Tuning an antibody Fv against a DUF86 protein

Our target is a DUF86 domain-containing protein from the TACK group of archaea. The site we are looking at spans several helices and a loop, and offers both acidic and hydrophobic surfaces.

Here is the target: MPSPGLVGRISRFKVAISRLKSIRSMGRERYFSDPFVMDSTERNFQVAIEAVLDVGSFIVARKGGPVPSKYREIGPLLVDMGVLDRADGEIVSSLAGLRNILVHSYSEVDHEILLSLLDRVEELEHVMSEMLGYMERERIDP

And here is the starting Fv: VH: QVQLQQPGSELVRPGASVKLSCKASGYTITLYTLHWVKQRPGQGLEWIGNINPARGKTNYNEKFKRKATLTVDTSSNTAYMELSSLTSEDSAVYFCTVGQFEYWGQGTSVTVSS VL: DVVMTQTPLSLPVSLGDQASISCRSSQSLSEVAWSSFIHWYLQKPGQSPKLLIYKISNRASGVPDRFSGSGSGTDFTLKISRVEAEDLGVYFCSQRFINHTTFGGGTKLEIK

In silico complex, binder last:
């Protein structure tokens, strides 16, 4: 049985992905004409990304790997442990950088890029699915 | 038919400031993020920064953070870039472009001479 | 700081030749590569750049199918299968990130 905190993070991931897919279907005009849509996109990417990083960190800790001190360490560790292939590990590494940009209060993110990333949300789902499948196979979840 | 209109040239003195315009037509300026790009004669392209006209928020290349100020007037469908403390190194063509760089203005040639 | 390295700087060709231009992003970009996009442009003398290829491999509207883009990771390529006179000029790549953009130094495609 997963911890309540981890279960909550996985649940918020699913909700965030659902919202991002809904925003994707709105199109450019709706996206740029409504600041709340743009704000929601930033927030839901942040929630989804943090969930991926948190699940990854949990797996590393439970398999007795070195405790990651920074999010960017998680991707390579998951590849070394055989949790993810190299391509998926590189996605996880890139998410650490993107998360830092999304939380930074002094810069505007480029919403042309966020709009384009809506077409890649299935890659986040894939990475999460691989990590959760690993946890199930390895009986990591208490 | 998205179009971005820029003045052809500006002659300015060292130390002065100049405010370059980029007037959008064929679309409402808030529908695209707008970028400014510098090109010195015979050289490549440098991204200066962008503005999201719907939010009035900006990002700058660190090199230009103390040089350029980006603004937008949504009522006139026009973006602006102000360049300050001009030197000969600021003599260049300055383009505006939008979105994922789909549409480009023709550029404004700025000449800084004493 | 992001660096985009284009090779070659000059590419002399005969009309009808295949041309290939390389663009390589610096290793320091790996932490944001997933959230970035590669585009290609052609600038003819006295003109503004024009978008050719967006998001690595998609041709912009009106761009002939002799242009193709490919690549992944840090290495990207623009190919022209049969160079025509109208293809001559300077080619640029760019890498677009969530909060900044960088351009390659350019490749001049010219008649040998």
């Amino acid at each position: 049985m997963p911890s309540p905190g981890l279960v909550g993070r996985i649940s918020r991931f699913k909700v965030a992905i659902s919202r991002l897919k809904s925003i994707r279907s709105m199109g450019r005009e709706r996206y740029f004409s409504d600041p709340f849509v743009m704000d929601s996109t930033e927030r839901n990417f942040q929630v989804a990304i943090e969930a991926v990083l948190d699940v990854g960190s949990f797996i590393v800790a439970r398999k007795g790997g070195p405790v990651p001190s920074k999010y960017r360490e998680i991707g390579p560790l998951l590849v070394d442990m055989g949790v993810l292939d190299r391509a998926d590990g590189e996605i996880v590494s890139s998410l650490a950088g993107l998360r830092n940009i999304l939380v930074h209060s002094y810069s505007e993110v480029d919403h042309e890029i966020l709009l384009s990333l809506l077409d890649r949300v299935e890659e986040l789902e894939h990475v999460m699915s691989e990590m959760l499948g690993y946890m199930e196979r390895e009986r990591i979840d208490p | 038919q998205v179009q971005l209109q820029q003045p052809g040239s500006e002659l300015v003195r060292p130390g002065a400031s100049v405010k370059l315009s980029c007037k959008a037509s064929g679309y409402t300026i808030t529908l695209y993020t707008l970028h400014w790009v510098k090109q010195r004669p015979g050289q490549g392209l440098e991204w200066i920064g962008n503005i999201n006209p719907a939010r009035g928020k900006t990002n700058y290349n660190e090199k230009f953070k103390r040089k350029a100020t980006l603004t937008v007037d949504t009522s006139s469908n026009t973006a602006y870039m102000e360049l300050s403390s001009l030197t000969s190194e600021d003599s260049a063509v300055y383009f505006c472009t939008v979105g994922q760089f789909e549409y480009w203005g023709q550029g404004t040639s700025v000449t800084v001479s004493s | 700081d992001v660096v985009m390295t284009q090779t070659p700087l000059s590419l002399p060709v005969s009309l009808g030749d295949q041309a290939s231009i390389s663009c390589r992003s610096s290793q320091s970009l790996s932490e944001v590569a997933w959230s970035s996009f590669i585009h290609w442009y052609l600038q003819k003398p006295g003109q503004s750049p024009k978008l050719l290829i967006y998001k690595i491999s998609n041709r912009a509207s009106g761009v002939p199918d002799r242009f193709s883009g490919s690549g992944s990771g840090t290495d990207f390529t623009l190919k022209i299968s049969r160079v025509e006179a109208e293809d001559l000029g300077v080619y640029f790549c760019s890498q677009r990130f969530i909060n900044h953009t960088t351009f390659g130094g350019g490749t001049k495609l010219e008649i040998k």

Numbering is sequential along each chain. Binder residues always carry VH or VL, and the rest belong to the target. Every structure and effect here comes from a computed prediction of the interface, and none is measured. Each variant is made from, and compared with, the best so far, our working design.

1. We begin with VH Y32N, VL R96D and VL N99I. The tyrosine rests on R28, the arginine salt-bridges D110 and touches I113, and the asparagine meets I101. The predicted effect is negative. VH N32 hydrogen-bonds to R28 and VL I99 adds S107 and V109, but replacing a salt bridge with an acid near D110 probably costs more.

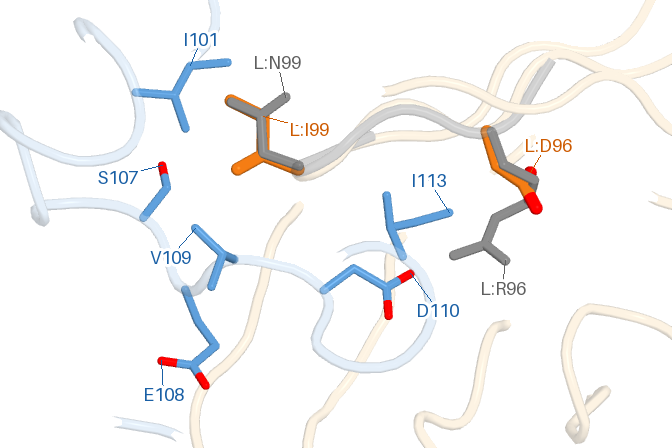
VL N99I and VL R96D, with old side chains gray, new ones orange, and target residues including I101, D110 and I113 blue. Each close-up shows one of several predicted models, with close polar atoms joined by dashes; the text counts only contacts that most of the models share.

2. Next come VH N52Y, VL A33T and VL F37L. The asparagine hydrogen-bonds to E108, the alanine's backbone bonds to S94, and the phenylalanine covers I113, S116 and L117. The prediction is strongly negative. The tyrosine bonds to the backbone of V109 and H111, but its bulk may be why VH R55 loses E108. The leucine gives up L117.

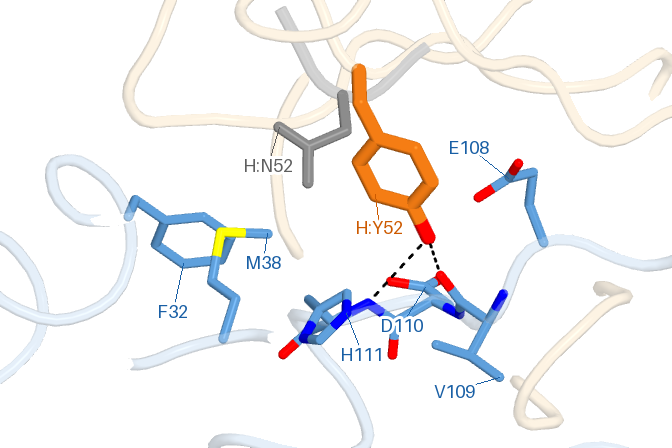
VH N52Y beside E108, V109 and H111.

3. Now take VH L31K, VL F37V and VL K55T. The leucine contacts R28 and E29, the phenylalanine covers I113, S116 and L117, and the lysine grazes S116 and D119. We get a large negative predicted effect. The new lysine and valine only skim the target and the threonine has no lasting contact, so lost packing is a likely cause.

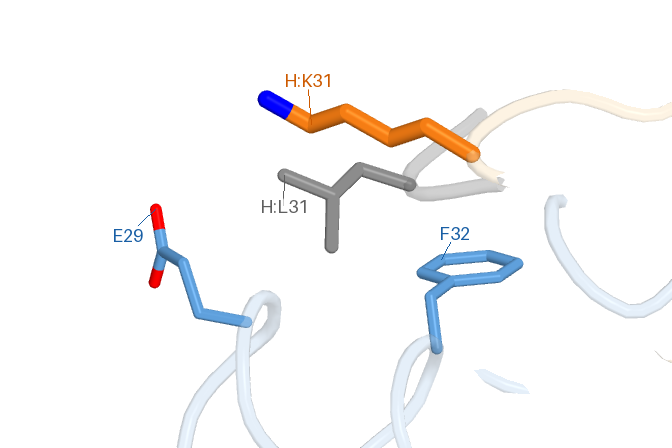
VH L31K with E29 and F32.

4. Consider VH T33Q and VH A54I. The threonine touches E112 and bonds to it through its backbone, while the alanine hardly reaches F32 and M38. The predicted effect is positive, and this becomes the working design. The glutamine hydrogen-bonds to the backbone of V109 and H111, the isoleucine lies against S33 and P35, and VH K57 gains a salt bridge to E108. Longer side chains seem to close gaps here, though we cannot separate their contributions.

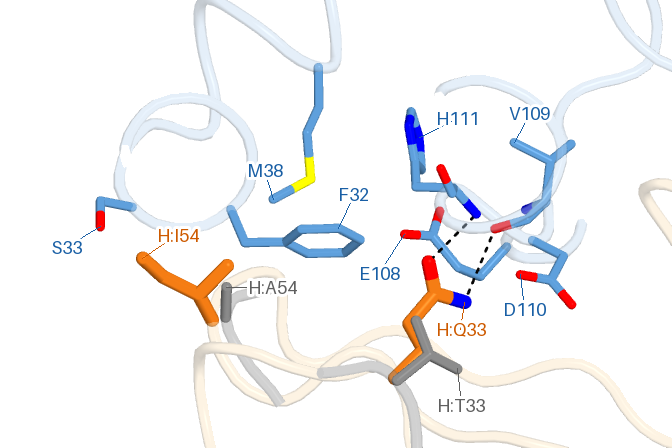
VH T33Q and VH A54I among target residues S33, M38, V109 and H111.

5. We turn to VH L31N, VH Q100N and VL A33S. The leucine and alanine bond through their backbones to R28 and S94 respectively, and the glutamine touches E112 and bonds to S116. The prediction comes out positive, so we carry all three forward. Both backbone bonds survive, and VL S33 adds hydrogen bonds to R120, plausibly outweighing the contact that the shorter VH N100 gives up.

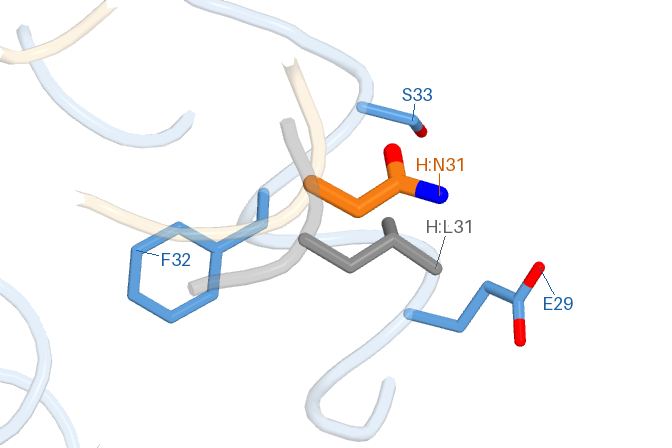
VH L31N near target residues E29, F32 and S33.

6. This variant combines VH Q33Y, VL V32F and VL W34F. The glutamine bonds to the backbone of V109 and H111, the valine brushes S94, and the tryptophan sits among F45, L95, L117 and L124 while bonding to E123. The predicted effect is strongly negative. VL F34 keeps much of that packing but loses F45 and the E123 bond, having no ring NH to donate. The tyrosine trades the H111 backbone bond for one to E108. Either change could be responsible.

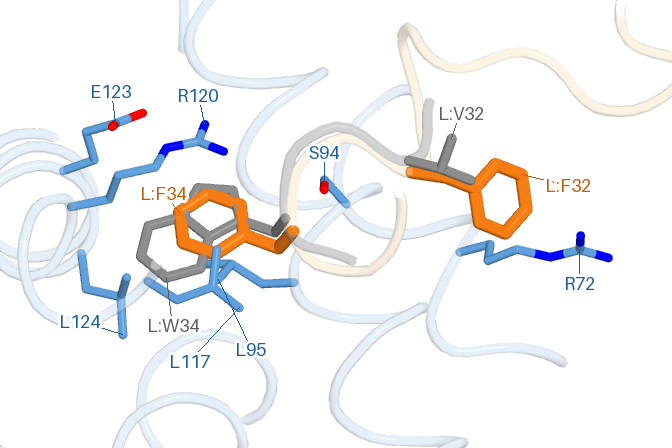
VL W34F and VL V32F with S94, L95, L117 and E123.

7. What about VH I54L with VL I98T? The first isoleucine touches S33 and P35, and the second fills a patch including L98, I101, V109, I113 and L114. The answer is a negative predicted effect. The leucine shifts to P35 and M38, while the threonine loses I101 and L114. A smaller, polar side chain probably suits that greasy surface less well.

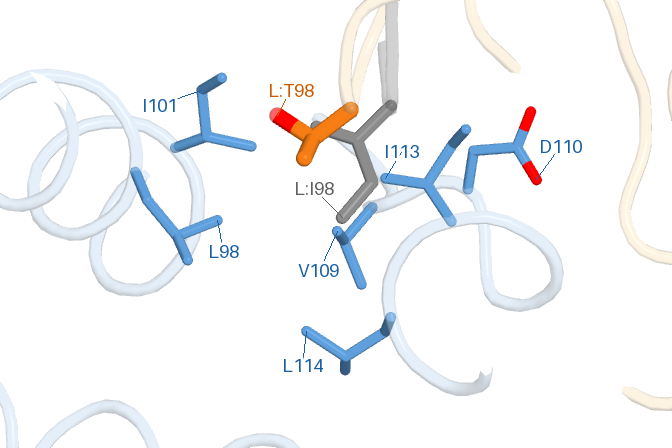
VL I98T against L98, I101, I113 and L114.

8. Here we have VL E31Y, VL F97I and VL I98M. The glutamate skims S93 and S94, the phenylalanine skims I113, and the isoleucine occupies that same patch. Together they are negative in the prediction. The tyrosine settles on S93, but the methionine misses V109 and VL R96 slips off I113. The patch may prefer a branched hydrophobic shape, although the neighbouring mutation could also matter.

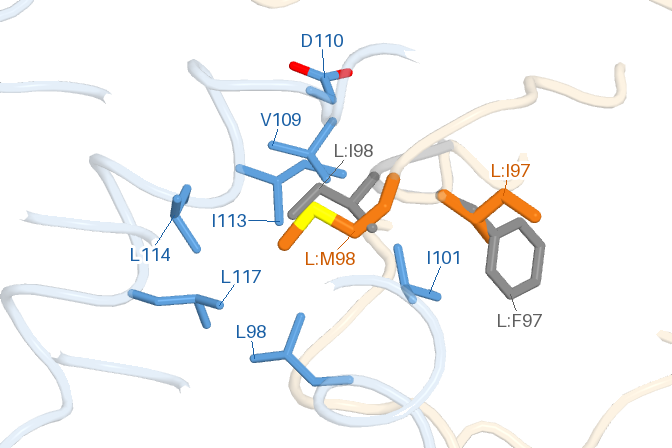
VL I98M and VL F97I with I101, V109, D110 and I113.

9. Now we try VH R55S, VL S30K and VL S35G. The arginine salt-bridges D39, E42 and E108, the first serine touches E90, and the second grazes S94 and I101. The predicted effect is large and negative. The Fv adopts a different pose, with VH S55 at G133 and both new VL residues bonding to R120 through their backbones. Losing the charge that faces the acidic cluster may remove an anchor.

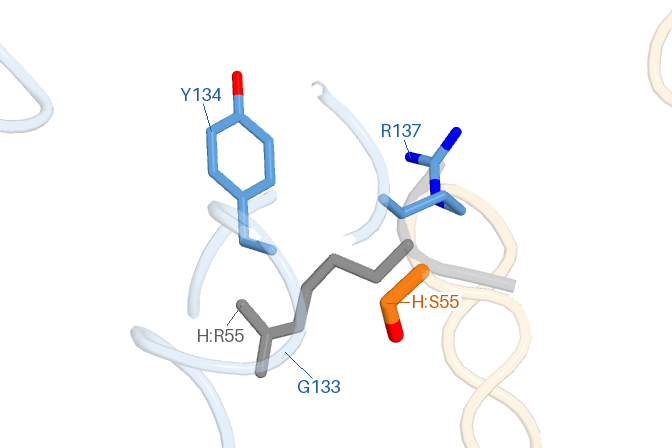
VH R55S near G133, Y134 and R137, with the old binder laid onto the variant's pose.

10. Take VH K57F, VL R96Y and VL F97V. The lysine pairs with E108, the arginine pairs with D110, and the phenylalanine brushes I113. A strongly negative predicted effect follows. VH F57 still touches E108 and the tyrosine hydrogen-bonds to D110, but both salt bridges go, and VH R55 loses E108 too. Stripping this much positive charge from beside an acidic loop is the likely problem.

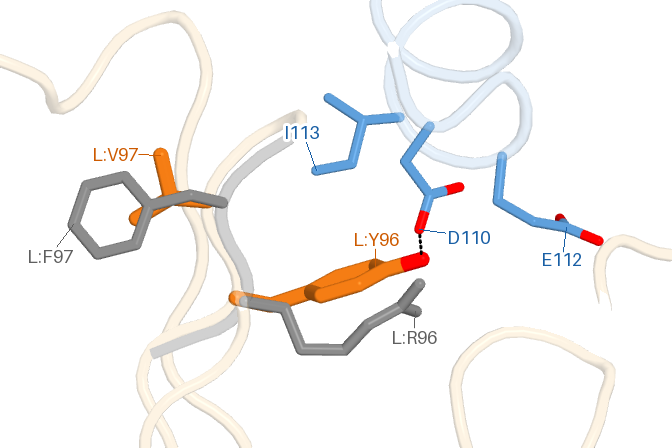
VL R96Y and VL F97V beside D110, E112 and I113.

11. Next are VH R55K, VL S35I and VL R96Q. The arginines hold the acidic cluster and D110 respectively, and the serine scarcely reaches S94 and I101. The predicted effect is about neutral, and the working design stays. The lysine keeps the D39 and E42 bridges, the glutamine loses D110, and the isoleucine gains G97 and L98. New packing may offset the lost charge pairs.

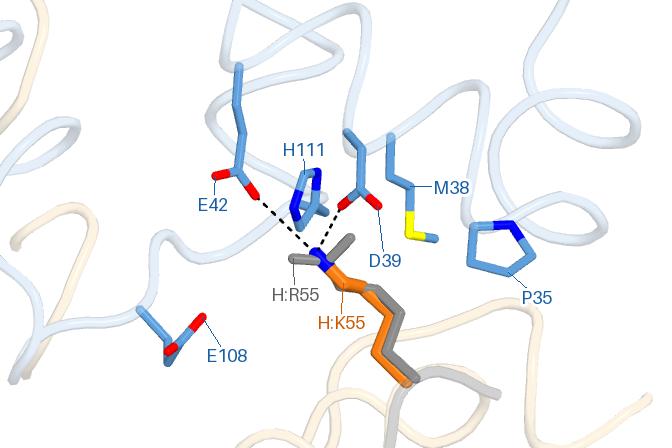
VH R55K with D39, E42 and E108.

12. We pair VL S33D with VL R96F. The serine bonds to S94 and R120, and the arginine bridges to D110 and touches I113. This time the prediction is strongly negative. The aspartate keeps a backbone bond to R120 but forms no salt bridge, and the phenylalanine merely grazes I113. Polar contacts lost at both positions probably add up.

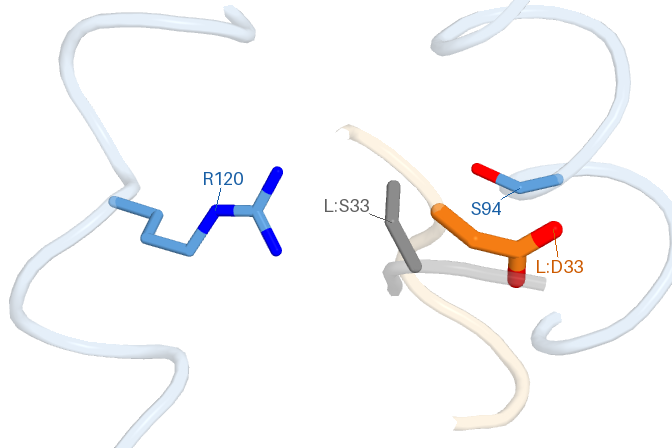
VL S33D with S94 and R120.

13. Now consider VH I54Q, VL V32R and VL S35I. The isoleucine rests on S33 and P35, the valine skims S94, and the serine skims S94 and I101. The predicted effect is positive, and all three enter the working design. The glutamine bonds to the target's S33 backbone and touches P35 and M38, while VL I35 covers G97, L98 and I101. These look the likelier contributors, since VL R32 hardly meets the target.

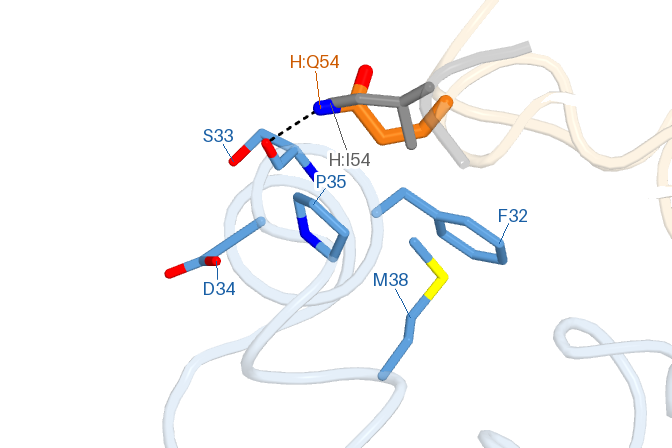
VH I54Q beside target residues S33, P35 and M38.

14. This variant carries VH Q33F, VL E31S and VL F37L. The glutamine bonds to the H111 backbone, the glutamate touches E90 and S93, and the phenylalanine leans on I113. We see a large negative predicted effect. VH F33 spreads over the loop, but its ring cannot make that hydrogen bond, and VH H35 loses its bond to D110. The serine drops E90 and S93, while the leucine keeps I113. Extra packing apparently cannot replace the polar contacts.

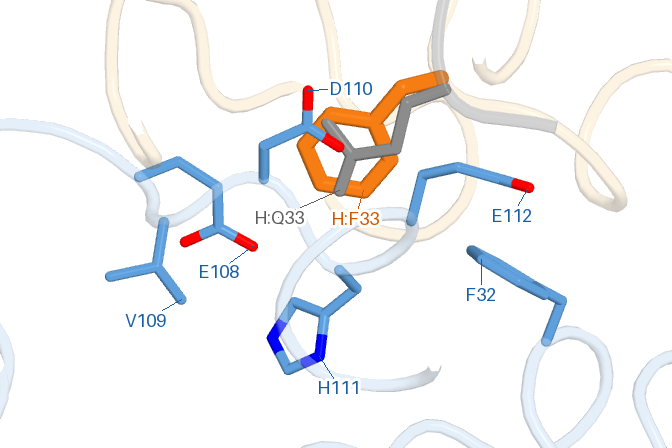
VH Q33F among F32, V109, D110 and H111.

15. Let us look at VH K57S, VH G99S and VL F37H. The lysine touches E108, the glycine brushes E112, and the phenylalanine meets I113. The prediction is essentially neutral, so we keep the working design. The serines make much the same contacts, and the histidine has no steady partner. This suggests that direct contact from VL position 37 is dispensable.

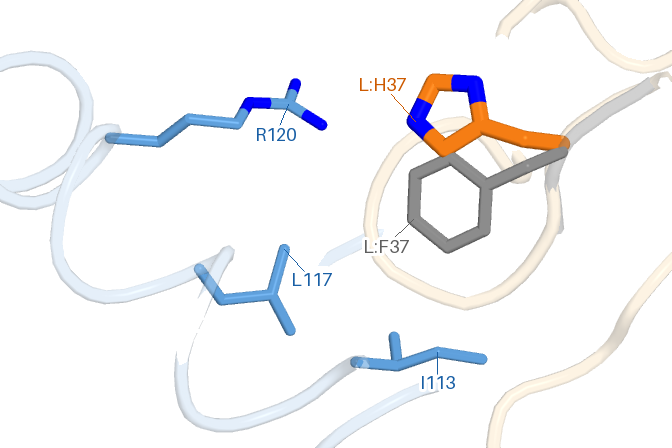
VL F37H with I113, L117 and R120.

16. Here are VH Y32I, VH K57E and VL R96G. The old residues touch R28, touch E108 and salt-bridge D110, respectively. Their predicted effect is strongly negative. The isoleucine only skims R28, F32 and E112, and the other two lose steady contact. The acidic loop probably repels the glutamate, just as the glycine deprives D110 of its charged partner.

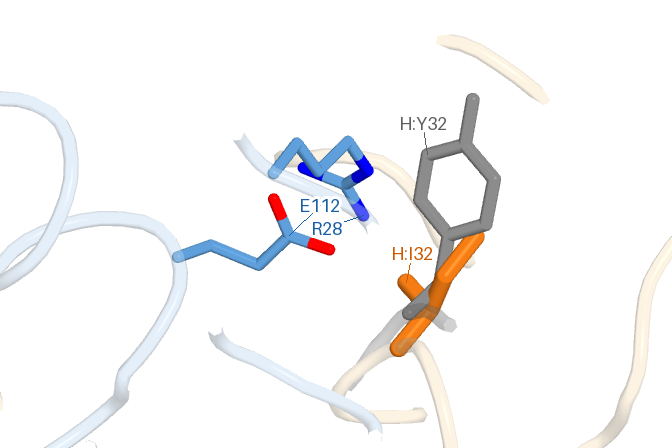
VH Y32I near R28 and E112.

17. We move to VH Y32E, VH N52K and VL R32Y. The tyrosine lies against R28, the asparagine grazes M38 and H111, and the arginine grazes S94. The predicted effect is negative, by a wide margin. VH E32 salt-bridges R28 but also sits near E112, the lysine touches E108, and VH N31 and VH H35 lose hydrogen bonds. Repulsion and local rearrangement may outweigh the new bridge.

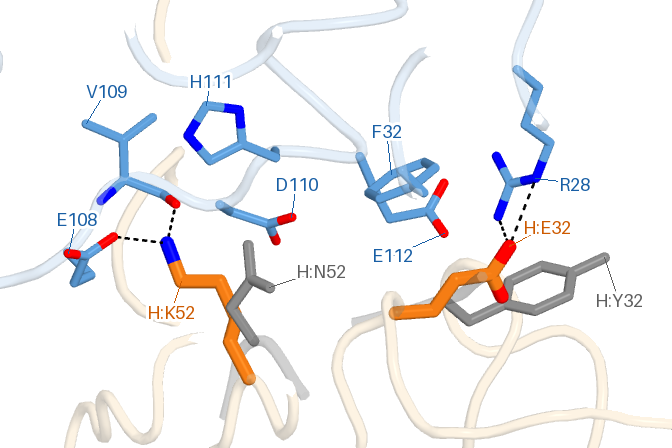
VH N52K and VH Y32E with R28, E108 and E112.

The best design overall is variant 13, predicted to be far better than the start, with a confidently modelled interface. It carries VH L31N, VH T33Q, VH A54Q, VH Q100N, VL V32R, VL A33S and VL S35I.

Here is its sequence: VH: QVQLQQPGSELVRPGASVKLSCKASGYTITNYQLHWVKQRPGQGLEWIGNINPQRGKTNYNEKFKRKATLTVDTSSNTAYMELSSLTSEDSAVYFCTVGNFEYWGQGTSVTVSS VL: DVVMTQTPLSLPVSLGDQASISCRSSQSLSERSWISFIHWYLQKPGQSPKLLIYKISNRASGVPDRFSGSGSGTDFTLKISRVEAEDLGVYFCSQRFINHTTFGGGTKLEIK

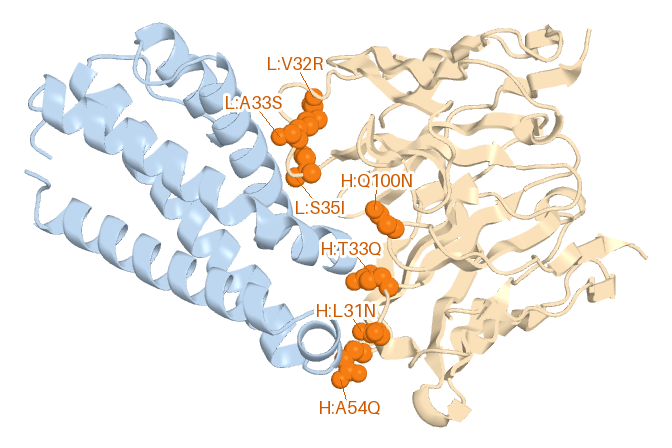
The whole final complex, with the target pale blue, the binder pale orange and side chains that differ from the start as orange spheres.

So what does this target want? The mutations always come in groups, so each preference is an inference. On the acidic side, the predictions favor positive charge: arginine, or perhaps lysine, at VH 55 facing D39 and E42, and arginine at VL 96 facing D110, though glutamine is tolerated there in one combination. They also favor glutamines at VH 33 and VH 54, long enough to hydrogen-bond to the target's backbone, and tyrosine at VH 32 against R28.

On the hydrophobic side, they favor tryptophan at VL 34, which combines broad packing with a bond to E123, and isoleucines at VL 35 and VL 98. Serine at VL 33 adds bonds to R120 alongside them.

The predictions argue against aromatic rings at VH 33 or VL 96, larger residues at VH 52, and acids facing E108, D110 or E112. At VL 37, leucine and valine appear only in strongly negative variants while histidine is tolerated, so a flat ring looks the safer choice, for reasons the contacts do not explain.